Mutating an antibody Fv against a DUF3067 family protein

The surface covered by this antibody Fv lay on a DUF3067 family protein from an unclassified member of the Synechococcales. It combined a helix face bearing tyrosine, alanine and leucine, a neighbouring patch of strand, and a C-terminal stretch in which hydrophobic side chains mingled with aspartates.

Target sequence: MTGQAFHQLMLGKWGRSYDVQLRKTQGKIFVQIMWKFWGQASYPRGLEAHLEHLTEVGNYIQALGMVESFQAAVSQAKGHPRIGKAISIPLDVDLGDRASEWMLND

Starting heavy and light sequences: VH: EVQLQESGPSLVKPSQTLSLTCSVTGVSIQTEFPNWIRKFPGNKFEYMGYILIKFLAYYNPSLKSRISFTRDTSKNQFYLKLNSVTTEDTATYYCAILKRYIWGAGTTVTVSS VL: DVVMTQSPVSLPVSLGDQASISCRSSQSLLDSKGNNELHWFLQKPGQSPKLLIYKASKRASGVPDRFSGSGSGTDFTFKISRVEAEDLGVYFCFQTIKAPLTFGGGTKLEIK

This is the structural model for those sequences.
Amino acid sequence: MTGQAFHQLMLGKWGRSYDVQLRKTQGKIFVQIMWKFWGQASYPRGLEAHLEHLTEVGNYIQALGMVESFQAAVSQAKGHPRIGKAISIPLDVDLGDRASEWMLND
Amino acid sequence: EVQLQESGPSLVKPSQTLSLTCSVTGVSIQTEFPNWIRKFPGNKFEYMGYILIKFLAYYNPSLKSRISFTRDTSKNQFYLKLNSVTTEDTATYYCAILKRYIWGAGTTVTVSS
Amino acid sequence: DVVMTQSPVSLPVSLGDQASISCRSSQSLLDSKGNNELHWFLQKPGQSPKLLIYKASKRASGVPDRFSGSGSGTDFTFKISRVEAEDLGVYFCFQTIKAPLTFGGGTKLEIK
């Protein structure tokens, strides 16, 4: 998923393109949609840097084969990110059981 | 086109930390899932683990708290740290992109006082 | 962990002979897509591992057709129809169904 596609996904859902981060908690990973957004005075990234950051996270989602499930999860999310309450979208990745997906593929 | 090269010390003293670097050319590591594998004397391979994203990695439970992987996308490099080594960690260490079945040449590390 | 049992440990042959190597796993290597996640590689002294057969029966790019693999589930066989001098070395099976990836103990192919 390109940074542009990620940007447009969030604009389409919430009218704002939020900061995002990958988090690991108790062996599970999440994409957290944070409450700061591009264009906010306190947000440090300009558009190019924001899109590069979204591209980095989007590349991980794509490498995990989870673009469609992530897009669906964003569309189905209730509410928007608020200060201290990110929207956490799980990437349901079992590194042990799904190892074959990242080994010797045609 | 895609090549991997391991580098680091050939001799490490017991109880020290072994640090190895895998340098990658021909592809960005941001989209690849590098693996570390070692071969002991006597033709015994041990899978050490793989890194999936910057802080999400699989570690073989046999190495559990002693091992960590990191990477530097700006240098296109992967790193292995193995703490508290013993003579039983003497092996040839390989980095690999197993999705593509590409291995480095390997680097032999001896743990000896 | 998935235990891989490879036999024989040593396989002396004459040039032109058929060679056969067995690999057994402690659990099925068949994934949900119908692929057997069992692979065979050769390592010669001082060289990196070279993939020969992947997903039980598929030859890797550039591998001669005298190399073949068969089997499913837990029992797998690797064959060389006519051994050549360049085929000498240690052959290994390994599985990718579940991490940690695990390897057979190796079979040394040597001229008798």
């Amino acid at each position: 998923m390109t940074g542009q596609a990620f940007h447009q996904l969030m604009l389409g859902k919430w009218g704002r393109s939020y900061d995002v981060q990958l988090r690991k908690t108790q062996g599970k990973i999440f994409v957290q949609i944070m409450w700061k957004f591009w264009g906010q005075a306190s947000y440090p990234r300009g558009l190019e840097a924001h899109l590069e950051h979204l591209t980095e996270v989007g590349n991980y989602i794509q490498a995990l084969g989870m673009v469609e499930s992530f897009q669906a999860a964003v569309s189905q999310a209730k509410g928007h990110p608020r200060i201290g309450k990110a929207i956490s979208i799980p990437l349901d990745v079992d590194l042990g059981d799904r190892a074959s997906e990242w080994m010797l593929n045609d | 086109e895609v090549q991997l090269q391991e580098s680091g010390p050939s001799l490490v003293k017991p109880s020290q930390t072994l640090s190895l670097t895998c340098s990658v050319t021909g592809v960005s590591i941001q989209t690849e899932f590098p693996n570390w594998i070692r071969k002991f004397p006597g033709n015994k391979f041990e899978y050490m683990g793989y890194i999936l994203i910057k802080f999400l990695a699989y570690y073989n439970p046999s190495l559990k708290s002693r091992i960590s992987f990191t990477r530097d996308t700006s240098k296109n490099q992967f790193y292995l740290k193995l703490n508290s080594v013993t003579t039983e960690d003497t092996a040839t260490y390989y980095c690999a992109i197993l999705k593509r079945y590409i291995w480095g040449a390997g680097t032999t590390v001896t743990v000896s006082s | 962990d998935v235990v891989m049992t490879q036999s024989p440990v040593s396989l002396p042959v004459s040039l032109g002979d058929q060679a056969s190597i067995s690999c057994r796993s402690s659990q099925s290597l068949l994934d949900s897509k119908g692929n057997n996640e069992l692979h065979w590689f050769l390592q010669k002294p001082g060289q990196s591992p070279k993939l020969l057969i992947y997903k039980a029966s598929k030859r890797a790019s550039g591998v001669p057709d005298r190399f073949s693999g068969s089997g499913s589930g837990t029992d797998f066989t690797f064959k060389i129809s006519r051994v050549e001098a360049e085929d000498l070395g240690v052959y290994f099976c390994f599985q990718t169904i579940k991490a940690p990836l695990t390897f057979g103990g190796g079979t040394k192919l040597e001229i008798k």

All structures and binding outcomes here were computed, not measured. Binder residues are marked heavy or light, and numbering runs sequentially along each chain. Each candidate was made from, and compared with, the working design, meaning the best design up to that point.

1. After heavy L56->I and light I97->T, the binder was predicted to bind more loosely. Heavy L56 in CDR-H2 had rested against target I29 and L95, while light I97 in CDR-L3 had grazed target D97 and S100. The candidate could not be placed reliably on the target, so there were no new contacts to explain the decline. The starting sequence remained the working design.

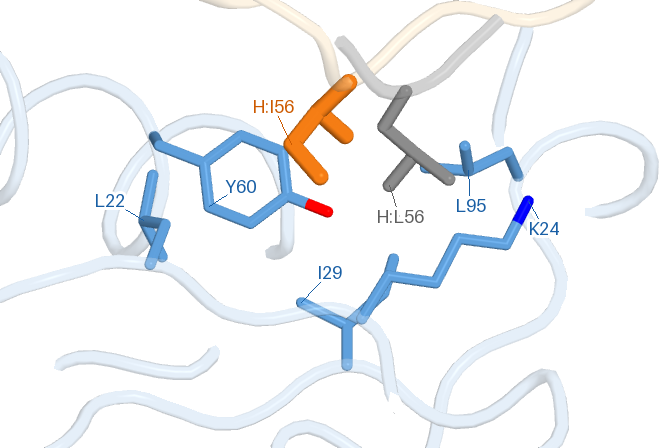
Heavy L56->I near target L22, K24, I29, Y60 and L95, with the old side chain gray, the new one orange and target residues blue. Only one of the repeated predictions is pictured each time, with dashes for its possible hydrogen bonds; only those that persist from model to model count as bonds in the text.

2. For heavy P34->G and light E37->N, predicted affinity improved over the working design. Heavy position 34 in CDR-H1 made no lasting target contact with either residue, and light position 37 in CDR-L1 eased away from target S100. Elsewhere, heavy T31 met target N59, and heavy L52 shifted from target L95 and W102 to Y60 and A63. Replacing a rigid proline may have let the heavy loops settle against the helix, or removing a negative charge may have suited the acidic target tail. Both mutations were carried forward.

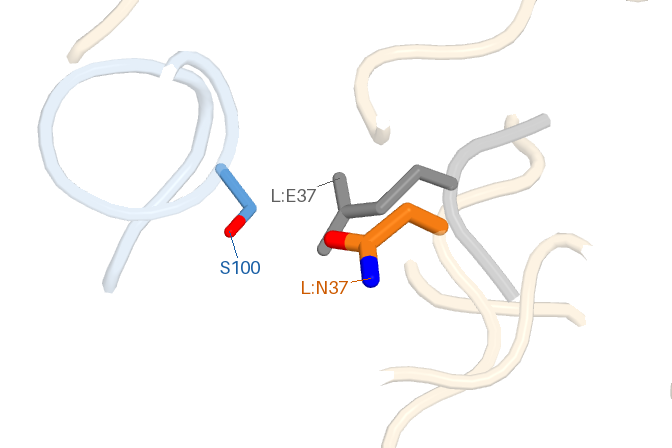
Light E37->N beside target S100.

3. Introducing heavy L56->G and heavy L98->A gave a large decline in predicted binding. Heavy L56 had contacted target I29, L64 and L95, and heavy L98 in CDR-H3 had lain against target M103 while making a backbone hydrogen bond with target L104. No dependable complex emerged. Both mutations removed nonpolar bulk, which probably left hydrophobic target surface uncovered, and neither was kept.

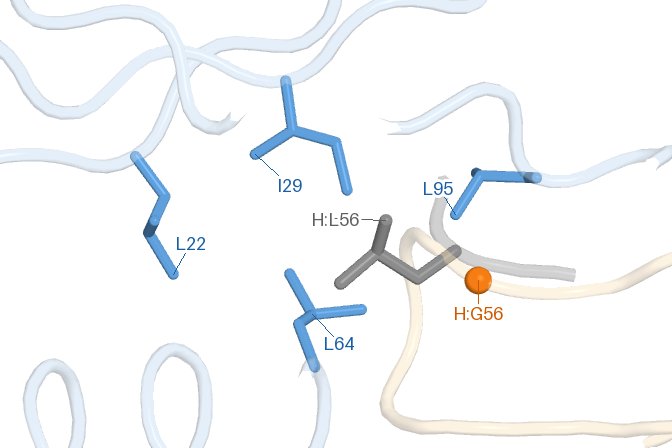
Heavy L56->G among target L22, I29, L64 and L95.

4. With heavy F33->Y and heavy L98->A, the modelled association seemed to deteriorate sharply. Heavy F33 in CDR-H1 had bridged target A63 and W102, but the candidate's position was too uncertain to show what tyrosine did there. Heavy L98->A had now featured in two large declines, which cast suspicion on shortening the side chain beside target M103, although the added hydroxyl could also have hurt. The candidate was dropped.

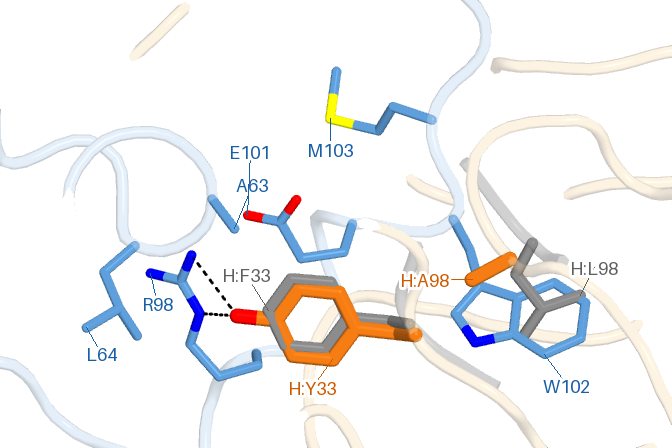
Heavy F33->Y and L98->A with target A63, L64, W102 and M103.

5. After heavy L52->F and heavy L56->I, the binder was predicted to bind tighter. Both CDR-H2 positions kept their partners: target Y60, A63 and L64 for heavy F52, and target I29, L64 and L95 for heavy I56. Heavy Q30 reached target Y60, while heavy R71 lost its hydrogen bond to that tyrosine and heavy F33 left target A63. The new shapes may have fitted the same hydrophobic patch more closely, and both were adopted. Heavy L56->I had also been in the first candidate, a reminder that a losing pair does not rule out each of its members.

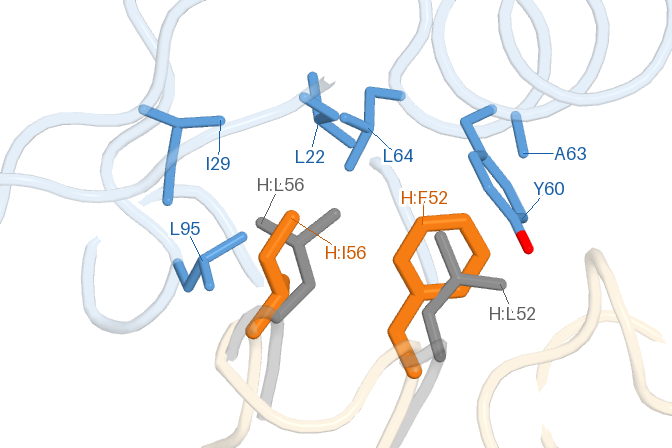
Heavy L56->I and L52->F with target L22, I29, Y60, A63, L64 and L95.

6. For heavy F33->W and heavy F52->L, predicted affinity diminished versus the working design. Where heavy F33 had contacted target W102, tryptophan also reached target A63, L64 and L95 and hydrogen-bonded to the A63 backbone. Heavy L52 kept the partners of the phenylalanine it replaced, though heavy Q30 left target Y60. The broader contacts did not explain the decline; perhaps the larger ring crowded the site. Neither mutation was taken up.

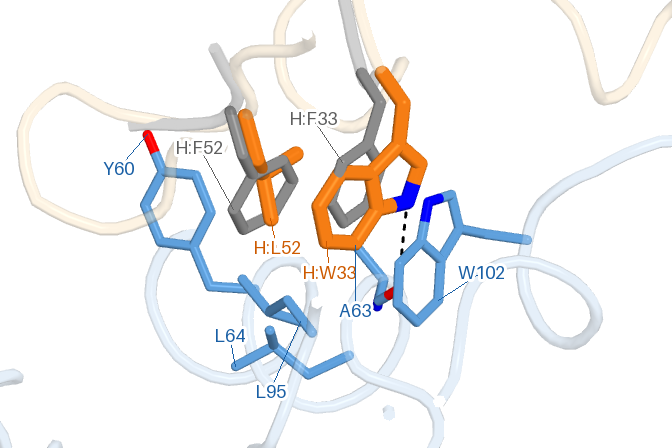
Heavy F33->W and F52->L with target Y60, A63, L64, L95 and W102.

7. Introducing heavy T31->G and heavy F52->L brought an improvement in predicted binding. Heavy T31 in CDR-H1 had pressed on target N59 and Y60, whereas glycine only brushed target N59 and A63. Its neighbours took up the work: heavy Q30 gained contact with target E56 and a hydrogen bond to target N59, and heavy F33 regained target A63. Heavy position 52 kept the same partners. Glycine plausibly let the loop lie more snugly along the helix, though its effect was not isolated. Both mutations entered the working design.

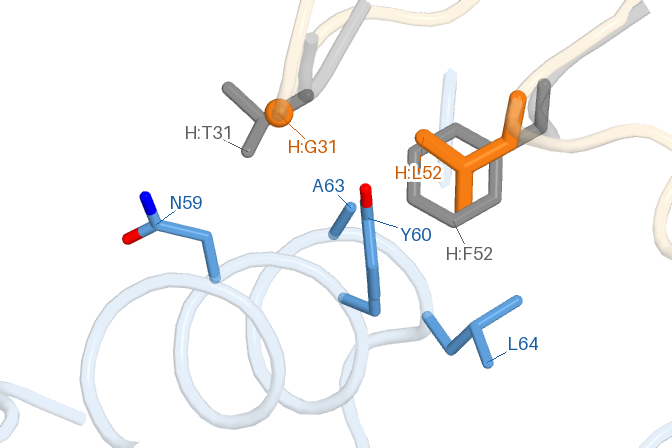
Heavy F52->L and T31->G with target N59, Y60, A63 and L64.

8. With heavy I53->E and light N37->L, the computed association seemed to deteriorate greatly. Heavy I53 in CDR-H2 had sat against target L22 and Y60. Glutamate hydrogen-bonded to that tyrosine but lost the leucine, and heavy Q30 slipped off the tyrosine as well. Light position 37 still only skimmed target S100, whose backbone hydrogen bond with light T96 disappeared. A new hydrogen bond may not have repaid the cost of drawing a charge out of water into a nonpolar site. The pair was discarded.

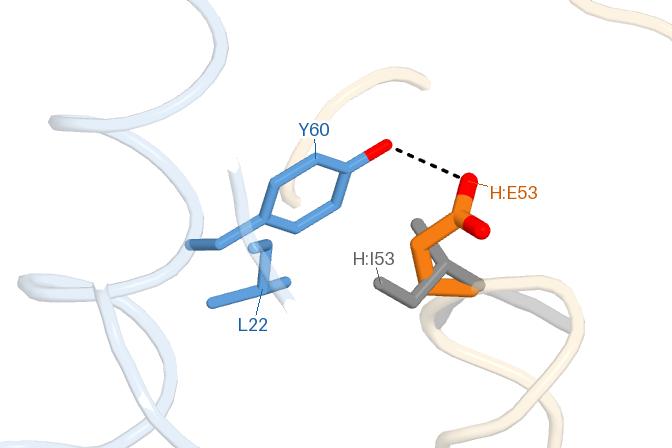
Heavy I53->E beside target L22 and Y60.

9. After heavy F55->Q and heavy K99->Y, the binder was expected to bind far more loosely. Heavy F55 in CDR-H2 had covered target strand residues L22, R23, K24 and I29, while heavy K99 in CDR-H3 had lightly touched target W102 through N105. No trustworthy bound arrangement was found. Glutamine may have been a poor substitute for a broad nonpolar ring, or tyrosine may have been too bulky beside the tail. The working design stood.

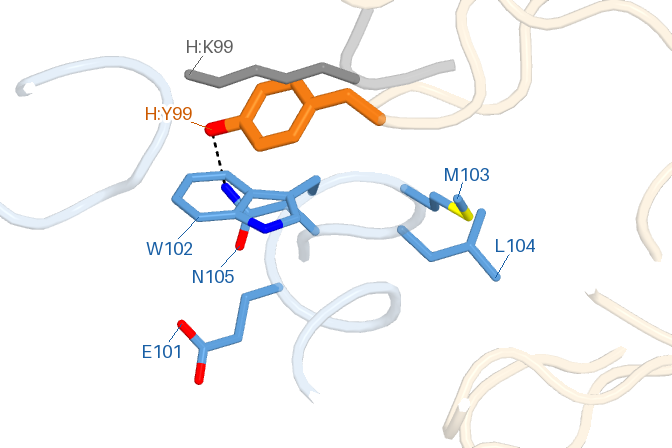
Heavy K99->Y near target E101, W102, M103, L104 and N105.

10. For heavy I56->V and light F94->I, predicted affinity fell far below that of the working design. Valine, one carbon smaller, kept target I29 and L95 but no longer reached target L22 and L64. In CDR-L3, isoleucine lost the contact that light F94 had made with target L104, although light L51 now met that leucine. Both mutations probably left gaps in the hydrophobic packing, and both were rejected.

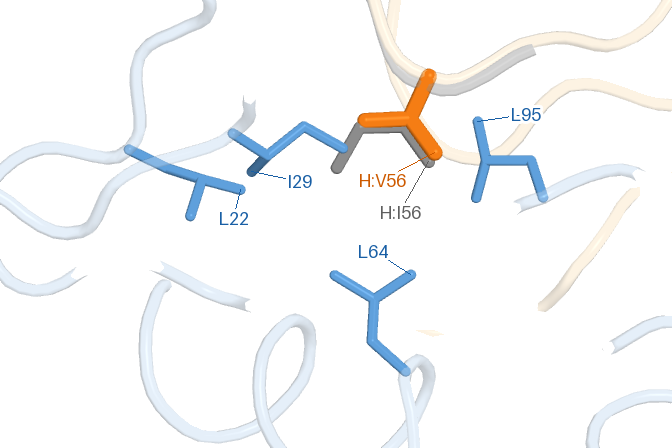
Heavy I56->V among target L22, I29, L64 and L95.

11. Introducing heavy Q30->I and light L101->I produced no real shift in predicted binding. Heavy I30 in CDR-H1 still lay on target E56 and Y60 but could not make glutamine's hydrogen bond to target N59. Light position 101 in CDR-L3 loosened its contact with target M103. Heavy Y50 also lost its hydrogen bond to the target L95 backbone, and heavy I56 left target L64. These losses did not account for the even result, and the working design went unchanged.

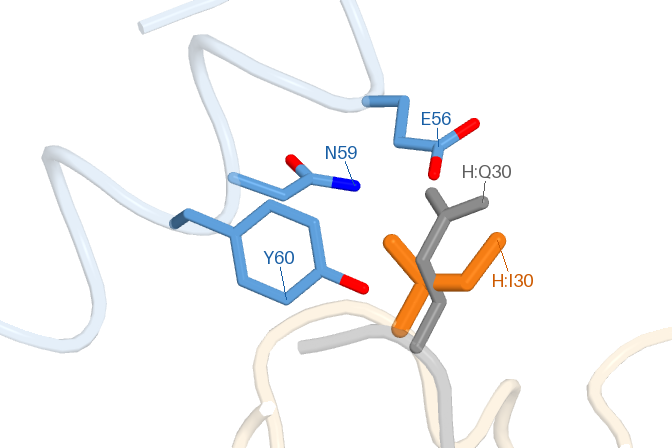
Heavy Q30->I beside target E56, N59 and Y60.

12. With heavy F33->L and heavy A57->G, the modelled association seemed to weaken severely. Leucine kept target W102 but did not span across to target A63 as phenylalanine had. Heavy position 57 in CDR-H2 made only glancing contact with target L95, before and after. The lost bridge may have mattered, and glycine may have made CDR-H2 floppier, but the contacts changed little for so large a decline. Neither mutation was retained.

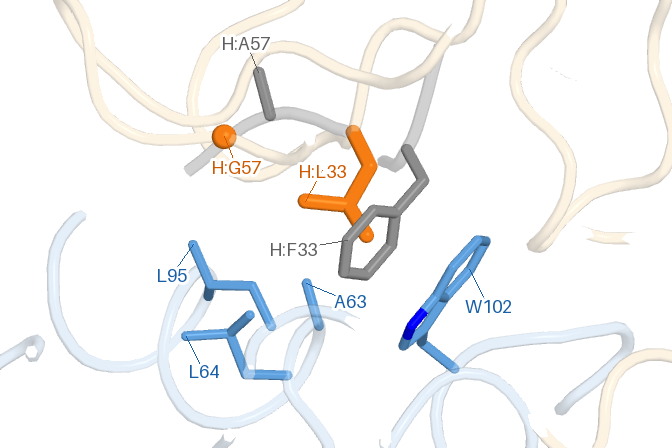
Heavy F33->L and A57->G with target A63, L64, L95 and W102.

13. After heavy F33->L and heavy K99->I, the binder was predicted to bind more loosely. Leucine again gave up target A63, while heavy I99 settled on target W102 in place of lysine's faint contacts along the tail. Heavy Q30 gained a hydrogen bond to target Y60 and light N37 closed on target S100, but target L95 lost its links to heavy Y50 and I56, and target L104 lost light F94. The decline was milder than in the previous candidate, suggesting that the accompanying mutation mattered too. This pair was also set aside.

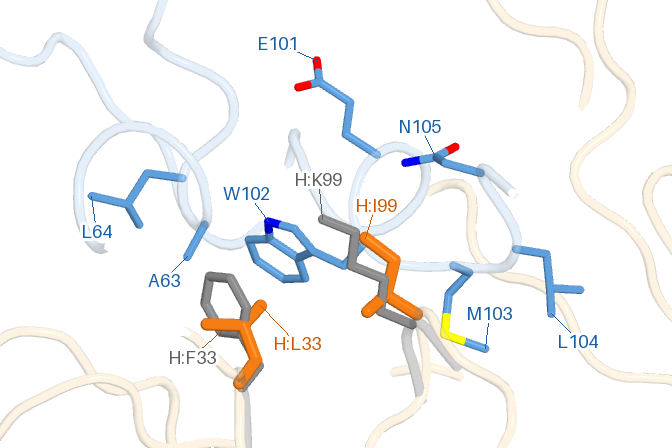
Heavy K99->I and F33->L with target A63, L64 and E101 through N105.

14. For heavy F33->I and light K58->Y, computed affinity was greatly diminished versus the working design. Isoleucine preserved contact with target A63 and W102, though heavy Q30 let go of target N59 and Y60. In CDR-L2, light K58 had formed a salt bridge with target D106, and tyrosine found no stable partner. The hydrogen bond from light Y54 to that aspartate also vanished. Leaving the acidic terminus unpaired was a plausible cost, inseparable here from the loss of the aromatic ring. The candidate was not kept.

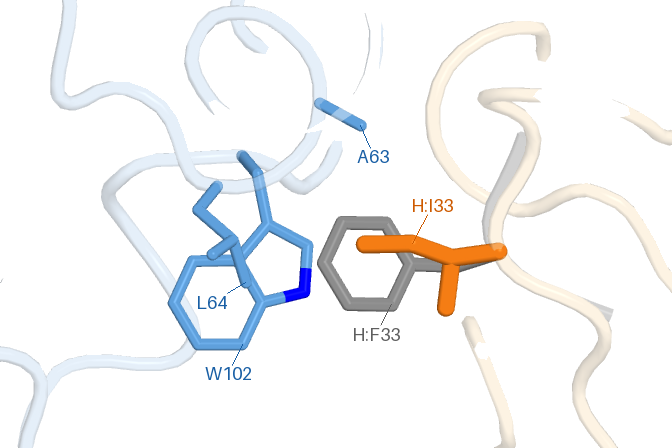
Heavy F33->I near target A63, L64 and W102.

15. Introducing heavy F33->T and light I97->V led to a steep decline in predicted binding. The complex was too uncertain for new contacts to be read. Light I97 had been only marginally in touch with target D97 and S100, so the likelier cause was a small polar threonine replacing the ring between target A63 and W102, although the pair could not establish this. The working design stayed as it was.

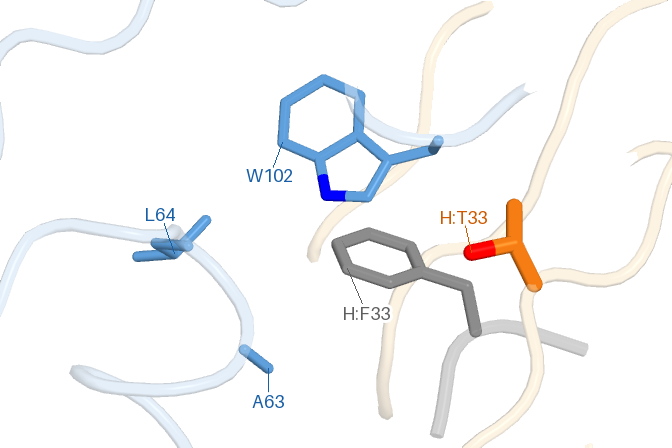
Heavy F33->T near target A63, L64 and W102.

16. With heavy G31->N and heavy F55->L, the modelled association seemed to deteriorate. Asparagine leaned on target N59, and neighbouring heavy Q30 lost its hold on target E56, N59 and Y60. Leucine at heavy position 55 kept target L22, R23 and K24 but fell short of target I29. A side chain at heavy position 31 may have displaced its neighbour, and leucine may have covered the strands less fully than the ring. Both were left behind.

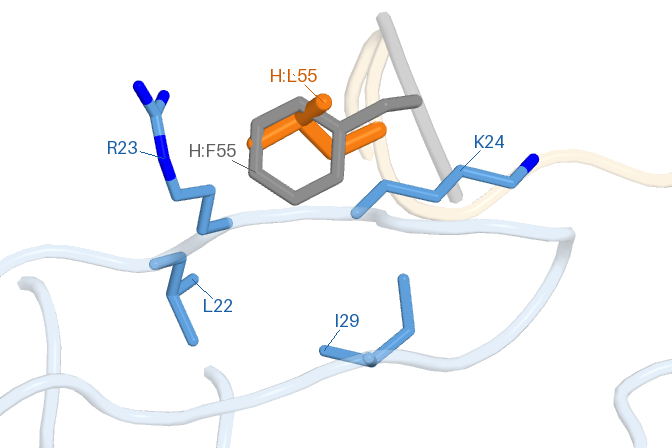
Heavy F55->L against target L22, R23, K24 and I29.

17. After heavy Y101->R and light S32->K, the binder was expected to bind tighter. In CDR-H3, tyrosine's contact with target L104 gave way to arginine's slight contacts with target L104, N105 and D106. Light position 32 in CDR-L1 had no persistent partner either way. Light Y54 came to rest on target D106, while light A99 lost its contact and backbone hydrogen bond with target G96. Direct contacts explained little, but both mutations added positive charge, which could have attracted the acidic tail from a distance. Both were carried forward.

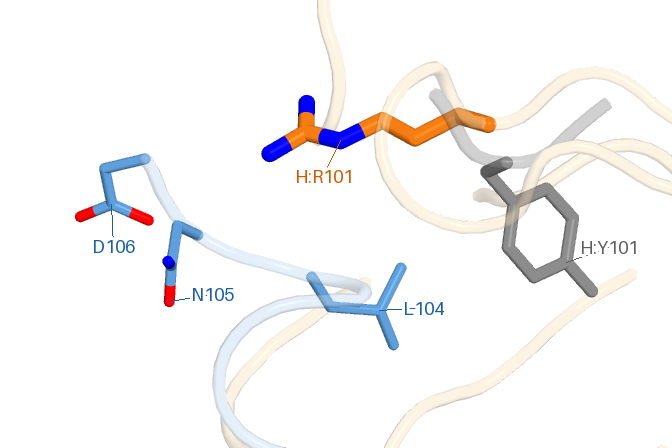
Heavy Y101->R beside target L104, N105 and D106.

18. For heavy Q30->T and light L101->I, predicted affinity dropped below that of the working design. Threonine kept target E56 and Y60 but lost the hydrogen bond to target N59. Light position 101 traded a faint contact with target M103 for contact with target A99 and a backbone hydrogen bond to target D97, and the salt bridge from light K58 to target D106 broke. Because the eleventh candidate had lost the same bond to target N59 without a net penalty, the salt bridge seemed the likelier explanation. The mutations were not adopted.

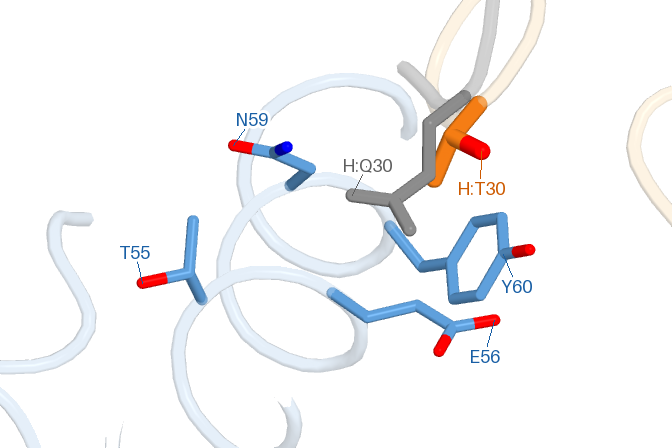
Heavy Q30->T beside target T55, E56, N59 and Y60.

The best design overall was the seventeenth candidate, which differed from the start by heavy T31->G, P34->G, L56->I and Y101->R, and by light S32->K and E37->N. It was predicted to bind far better than the starting Fv, with moderate confidence in the modelled interface.

Final heavy and light sequences: VH: EVQLQESGPSLVKPSQTLSLTCSVTGVSIQGEFGNWIRKFPGNKFEYMGYILIKFIAYYNPSLKSRISFTRDTSKNQFYLKLNSVTTEDTATYYCAILKRRIWGAGTTVTVSS VL: DVVMTQSPVSLPVSLGDQASISCRSSQSLLDKKGNNNLHWFLQKPGQSPKLLIYKASKRASGVPDRFSGSGSGTDFTFKISRVEAEDLGVYFCFQTIKAPLTFGGGTKLEIK

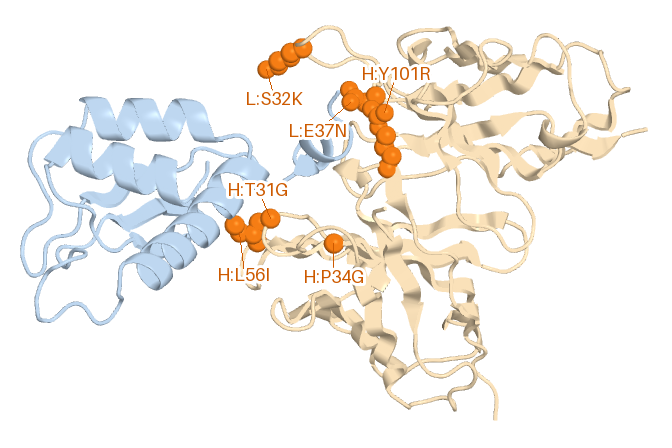
The whole final complex, with the target pale blue, the binder pale orange and side chains that differ from the start as orange spheres.

Against this target, the predictions favored a hydrophobic centre supplied by the heavy chain. Heavy F33 bridged target A63 and W102, heavy L52 and I53 lay on the helix around target Y60, heavy F55 covered the strands, and heavy I56 filled the space among target I29, L64 and L95. Along the tail, they favored sizeable nonpolar side chains, with heavy L98 on target M103 and light F94 on target L104. At the edges, they favored light K58 paired with target D106, a more positive binder overall, and glycines at heavy positions 31 and 34, with heavy Q30 lying along the helix.

The changes to avoid, by the same predictions, were replacing the phenylalanines, shrinking heavy position 56 or 98, putting a negative charge at heavy position 53, and giving up the salt bridge. Since every candidate carried a pair of mutations, these preferences for individual positions remained inferences.